User: What chemical problem does a binder face on the DinB-like domain-containing protein from Mycobacteriaceae? Here are the target and an 89-residue minibinder.

Target: MGALIKHVTNCQRGWMQRVAAAPELCERDKRPMDSQAADYQNEFVMRTDETLADLLAAFDKQNAETMRLLESVDLGAAVPVPHDVPWFPSDVAAWSVRWVFFHMIEELARHAGHGDIIRESIDGATLYELLAGLEDWPATEWLTPWKPPTHR

Starting binder: SLFQAALILDQPLMFFADNPGDPKETKKAELKLLKTAMEILRDLADPDADPRDIARKQQKLRRQFQDFLRKGAEKQGPEALAMVMQFFN

Backbone model:
Amino acid sequence: MGALIKHVTNCQRGWMQRVAAAPELCERDKRPMDSQAADYQNEFVMRTDETLADLLAAFDKQNAETMRLLESVDLGAAVPVPHDVPWFPSDVAAWSVRWVFFHMIEELARHAGHGDIIRESIDGATLYELLAGLEDWPATEWLTPWKPPTHR
Amino acid sequence: SLFQAALILDQPLMFFADNPGDPKETKKAELKLLKTAMEILRDLADPDADPRDIARKQQKLRRQFQDFLRKGAEKQGPEALAMVMQFFN
Repeated sequence: MGALIKHVTNCQRGWMQRVAAAPELCERDKRPMDSQAADYQNEFVMRTDETLADLLAAFDKQNAETMRLLESVDLGAAVPVPHDVPWFPSDVAAWSVRWVFFHMIEELARHAGHGDIIRESIDGATLYELLAGLEDWPATEWLTPWKPPTHR
Repeated sequence: SLFQAALILDQPLMFFADNPGDPKETKKAELKLLKTAMEILRDLADPDADPRDIARKQQKLRRQFQDFLRKGAEKQGPEALAMVMQFFN
């Protein structure tokens, strides 16, 4: 979970830097392609000097900054698309801030799905078992409502 | 899974990026979607979180997506609504 939190924090930071710099190209996007690619790969690895508590604090801070910025900006404003890298579209001059907003929602939801797989590997409960337990669904041969572990 | 739901909803969600409804109403709903997704990820990283509370928030996010897409499509007309509704059922 730490590496996943680190990744979504850095993803948000990069996109919010682009939004804040608009209509100008963000300084982040002026860096050499190799530097940008190396930074992206490092987002998936927790360093030995990084703790989960520190990564969560950075996530909380970035979440607050993201919400504050998106509350204040014009969602119709244009965000420049860098054209000197292969991972961005070459035929789109700009994203809207609203497009960036929806991209962040999708990114967070996608990685929440990855996090749910990790959680399931730890506790063994599927999402449907949890929902069935929460909503008191009748047991079937395909679905057993989840219950908390019995203590004692 | 939430990953699969995000992939299925990507196309209709990006449609509304280019065709916004009432700006005041849509921005509030968009902030709620984002905040709920942030909370789910935060809780998934918490080893003490009750997994039923996480599942409740995932269900809430699904409802928020469906409501946002339905309301947006209703304002654009019956063809847009029919397109969006095929992803709910």

Model: It must cover a largely helical, nonpolar surface, including target F59, M67, F101, F102 and L108, while accommodating charges such as D60, E71, R98 and E106. All structures and binding changes here are computed, and none is confirmed by measurement.

User: Substitutions are in the binder, and the residues they touch are the target's. The reference is the best design so far. In helix 2, L34 packs against M67, F101, M104, I105 and L108; L41 against V8, F59, L108, H111 and A112; A45 against M1 and I5. Summarise the consequence of L34V, L41M and A45S.

Model: Reduced binding is predicted. V34 loses M104 and L108, M41 trades V8 and L108 for L4 and I5, and S45 keeps alanine's contacts. Poorer filling around target L108 may be responsible.

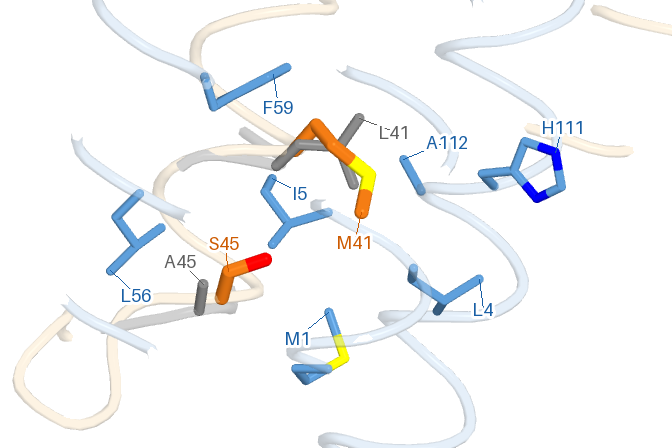
L41M and A45S near target I5, F59 and H111, with old side chains gray, new ones orange and target residues blue. Here and below, any dashes link polar atoms that lie close in one sampled model; the text follows the consensus of the predictions, so the two can differ.

User: In helix 3, Q58 grazes D116 and L127, and F65 rests on I105. Do Q58I and F65I make a better or worse binder?

Model: Neither; the prediction stays comparable. I58 gains packing against L127 while I65 loses I105, so the effects may be small or may cancel.

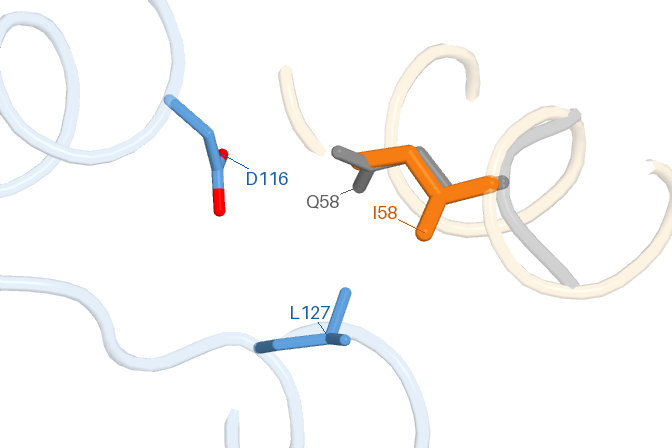
Q58I beside target D116 and L127.

User: F3, in helix 1, lies against R110 and H114. Report the expected outcome of F3R with L41F.

Model: Likely impaired relative to the reference. R3 finds no stable partner, perhaps repelled by target R110. F41 adds L4 and I5, but contacts elsewhere slip, suggesting that its bulk shifts the binder.

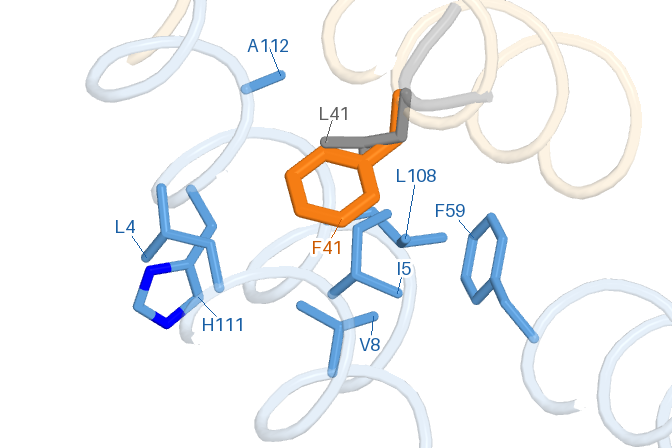
L41F among target I5, V8, F59 and L108.

User: P23 brushes R98, and F68 rests on F102. K27 hydrogen-bonds to the backbone of L70, E71 and V73 and packs against E71 and L75. Is P23V, K27R and F68K an improvement?

Model: No, it is predicted to be on par. R27 preserves those hydrogen bonds and V23 remains peripheral. K68 still reaches F102, which may offset its proximity to the like-charged R98.

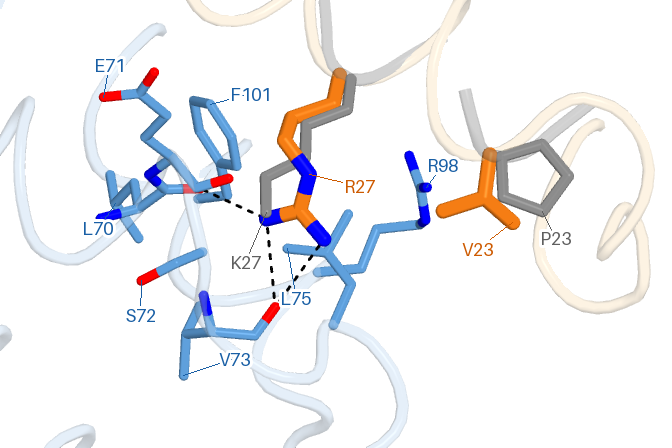
K27R and P23V near target E71, L75 and R98.

User: A37 touches L108, and P51, in helix 3, sits against L130 and W146. Would you expect F3N, A37G and P51L to loosen the hold?

Model: Yes, it loosens in the model. L51 adds R119, but N3 and G37 lose their contacts. Removing nonpolar surface probably hurts, and glycine may also destabilise helix 2.

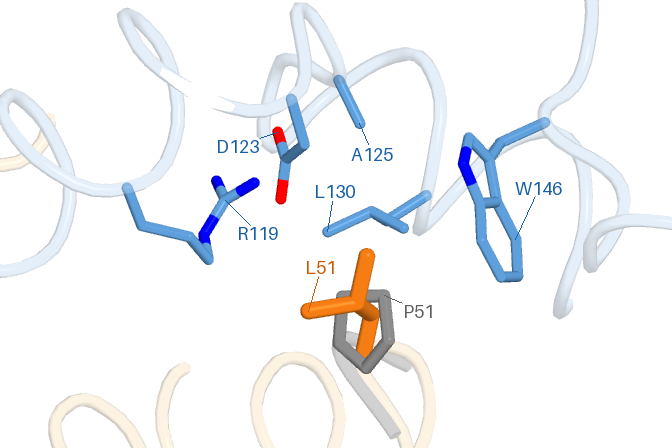
P51L near target R119, L130 and W146.

User: A55 fits against L130 and L131. Does P51V with A55F impair binding?

Model: Yes, predicted binding is impaired. V51 has no lasting contact and F55 retains only L131. The ring may be too large here, pushing helix 3 away.

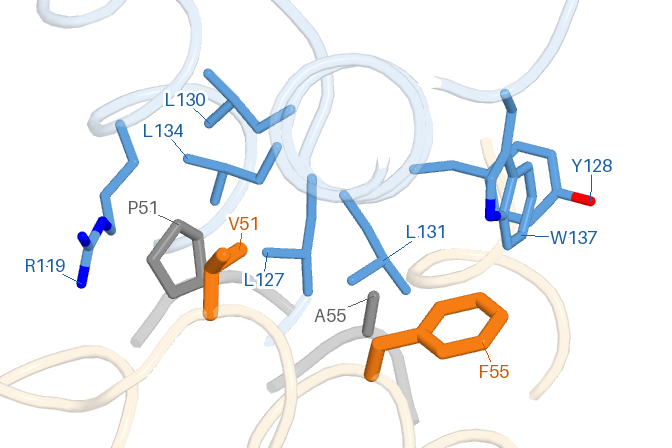
A55F and P51V near target L130 and L131.

User: A6 touches A109, while Q59 packs against L131 and hydrogen-bonds to E135. Summarise the effect of A6Q, K27Y and Q59M.

Model: Binding is predicted to be unaltered. Q6 and Y27 make no steady contact, and M59 keeps only L131. Gains elsewhere, including a hydrogen bond from binder Q58 to target D116, may compensate.

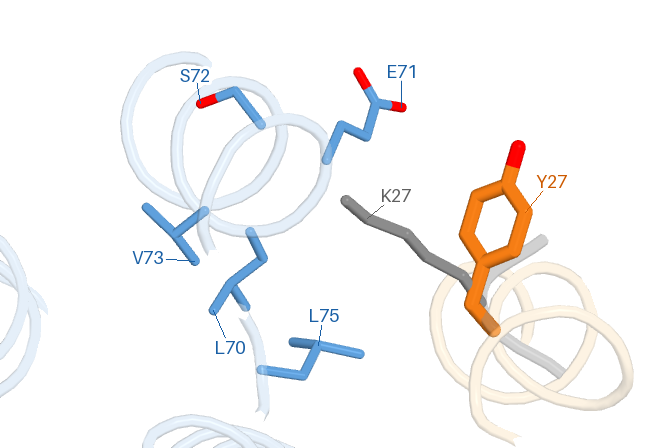
K27Y beside target L70, E71 and V73.

User: A17 nestles against W99 and F102. Do A17I, K27Y and A45L give a better or worse binder?

Model: A much worse one, by prediction, with no reliable bound arrangement to inspect. Since K27Y was tolerated in the previous trial, I suspect crowding where one or both alanines were enlarged.

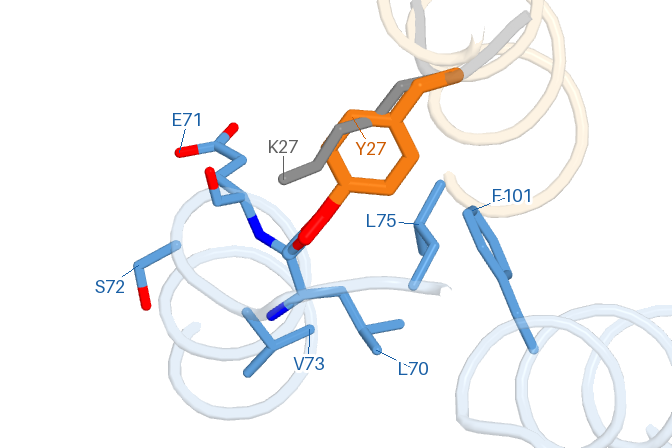
K27Y with target L70, E71, L75 and F101.

User: Report the expected outcome of K27W, P51W and Q58K, at positions facing L70, W146 and D116 respectively.

Model: Likely impaired. W27 keeps one backbone hydrogen bond and reaches F101, and K58 forms a salt bridge with D116. W51 retains proline's partners but may displace binder R52, which loses W146 and P148.

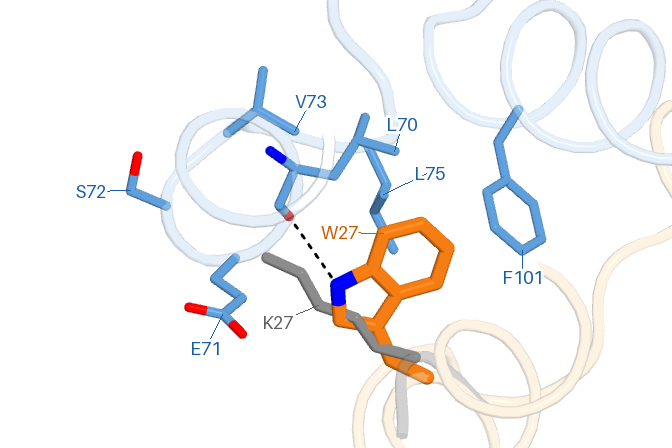
K27W near target L70, L75 and F101.

User: Is K27E, P51D and F68Y an improvement at the V73, W146 and F102 contacts?

Model: No, it is a large predicted step backward. E27 keeps only L75, D51 exchanges its packing for a salt bridge with R119, and Y68 stays on F102. A carboxylate cannot donate hydrogen bonds to backbone carbonyls and suits nonpolar patches poorly, so both acids are suspects.

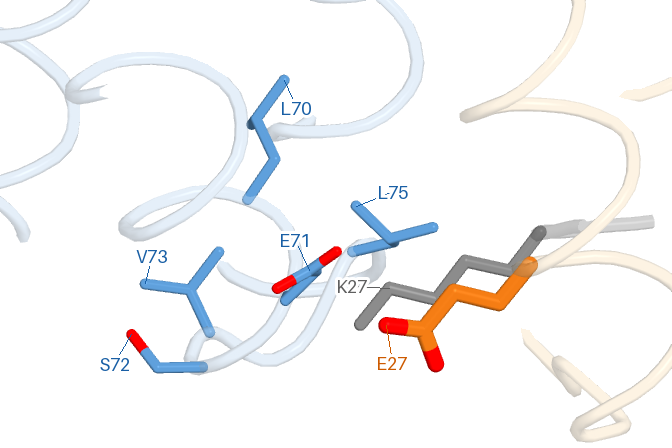
K27E beside target E71, V73 and L75.

User: L13 packs against F102. Would L13A with L41I loosen the hold?

Model: Yes, it is expected to loosen. A13 no longer reaches F102, binder A17 loses W99 and F102, and I41 misses V8. Helix 1 may need the leucine to stay seated, though either substitution could contribute.

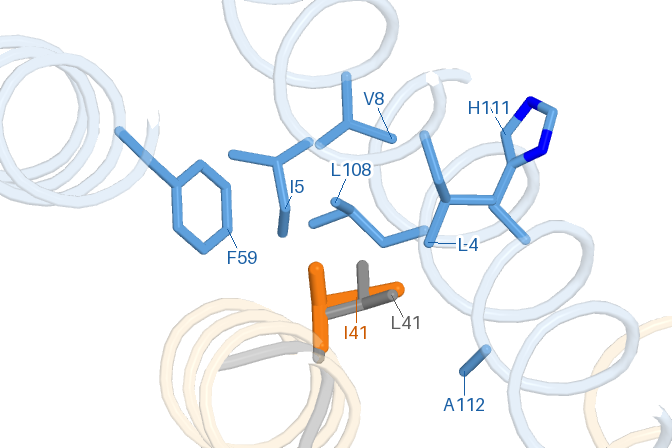
L41I among target V8, F59 and L108.

User: P20, in a loop, skims R98, and R52 lies against W146 and P148. Does P20D with R52V impair binding?

Model: Yes, according to the prediction. D20 forms no salt bridge with R98, and V52 merely grazes L134. Valine probably lacks the reach to cover the tryptophan.

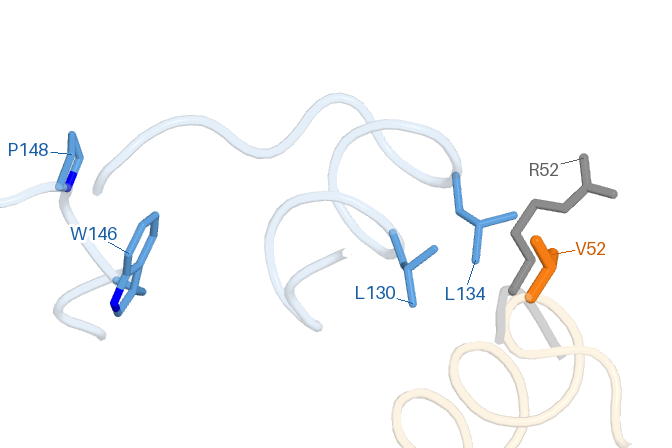
R52V near target L134, W146 and P148.

User: L2 touches A112, and the loop residue D50 brushes W146. Summarise the consequence of L2M and D50Q.

Model: Unaltered binding is predicted. Neither new side chain holds a contact, which suggests that the old ones contribute little.

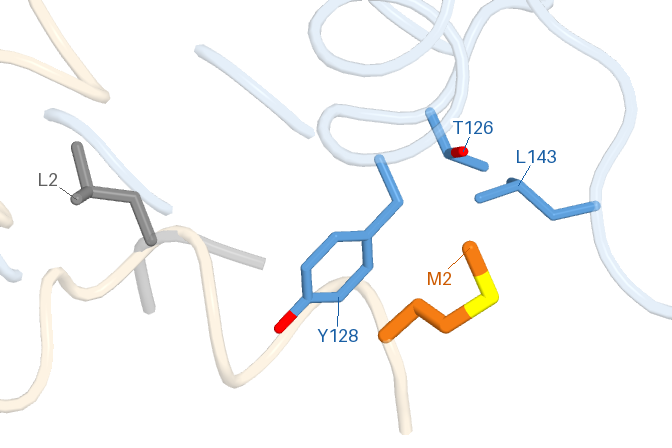
L2M near target T126, Y128 and L143, with the old binder laid onto the new pose.

User: L31 packs against M67, E71 and F101, one turn from K27 and its backbone hydrogen bonds. Do K27R and L31K make a better or worse binder?

Model: A better binder is predicted, and it becomes the reference. K31 lays its chain against M67 and L70 and forms a salt bridge with E71, while R27 hydrogen-bonds to the L70 and V73 backbone. Binder E30 loses its salt bridge with R98. K27R appeared earlier without a net gain, so the new charge pair is a plausible cause, though L31K is never tested alone.

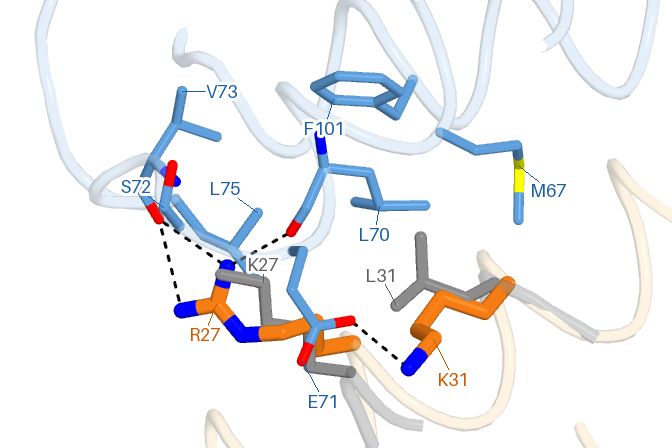
K27R and L31K around target M67, L70 and E71.

User: In this reference, L7 packs against R110, D10 has no steady partner, and Q58 hydrogen-bonds to D116. Report the expected outcome of L7Q, D10A and Q58T.

Model: Likely improved, so all three are carried forward. Q7 only grazes R110, A10 settles against E106, and T58 packs against L127. D10 lay near E106 in the starting design, so removing that acid may relieve repulsion, but the credit cannot be assigned.

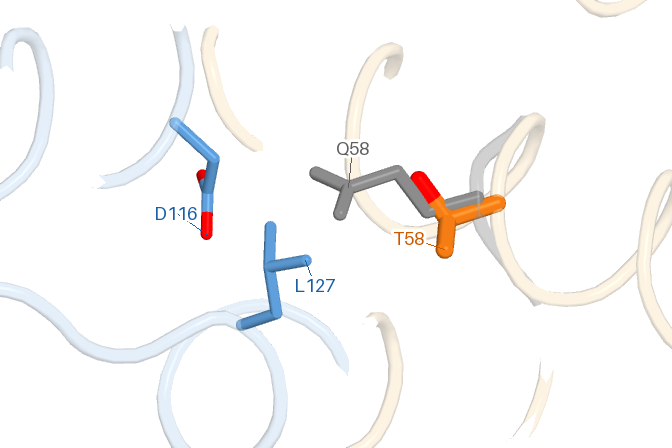
Q58T beside target D116 and L127.

User: Now F3 touches A112, G113 and L127; E30 touches L70, F101, F102 and I105, hydrogen-bonding to the F102 backbone; R52 touches L134, W146 and P148. Is F3M, E30D and R52L an improvement?

Model: No, the model shows a large step backward. M3 trades L127 for D116, and L52 loses its contacts. D30 forms a salt bridge with R98 but gives up F101, I105 and the hydrogen bond. Shorter side chains at 30 and 52 probably cannot span the gap.

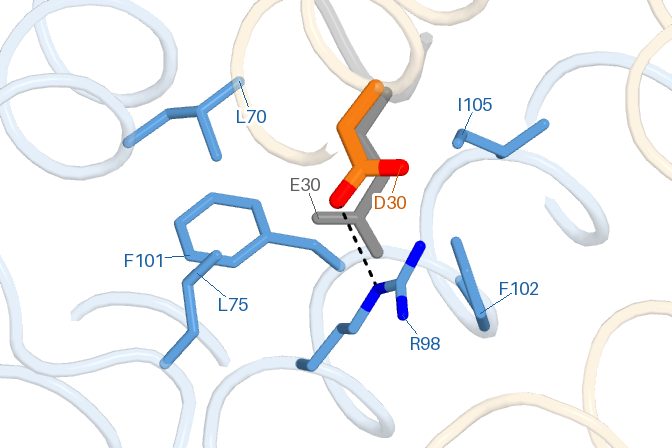
E30D near target R98, F101, F102 and I105.

User: Which design is best overall, and what does this target want?

Model: The best carries L7Q, D10A, K27R, L31K and Q58T. It is predicted to bind far better than the start, with a confidently modelled interface.

Best design: SLFQAAQILAQPLMFFADNPGDPKETRKAEKKLLKTAMEILRDLADPDADPRDIARKTQKLRRQFQDFLRKGAEKQGPEALAMVMQFFN

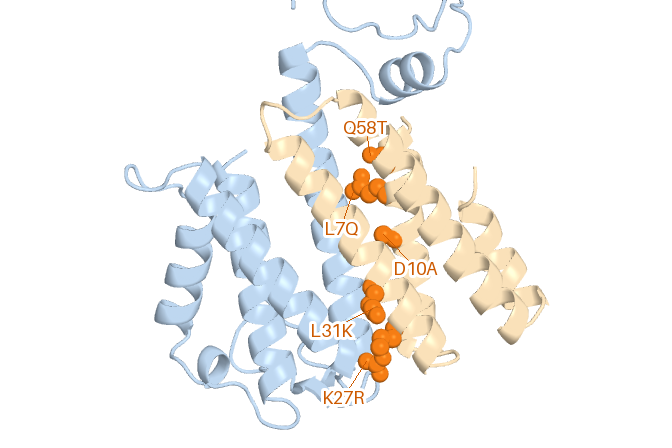
The whole complex, target pale blue and binder pale orange, with side chains that differ from the start as orange spheres.

Because substitutions came in groups, preferences at single positions are inferences. The predictions favor a closely fitted nonpolar core on binder helix 2: L34 against target F101 and M104, and L41 against V8, F59 and L108. Binder F3 covers target A112 and L127, and L13 covers F102. Small residues suit binder positions 17, 37, 45 and 55.

Around that core, they favor long charged side chains that also pack: binder R27 at the target's L70 and V73 backbone, K31 by E71, R42 by D60, E30 against F101 and F102, and R52 over W146, with P51 kept beside it. Position 10 appears better uncharged, facing target E106. They disfavor enlarging the snug alanines, shortening side chains that reach nonpolar patches, placing acids at 27 and 51, and sacrificing packing for a salt bridge.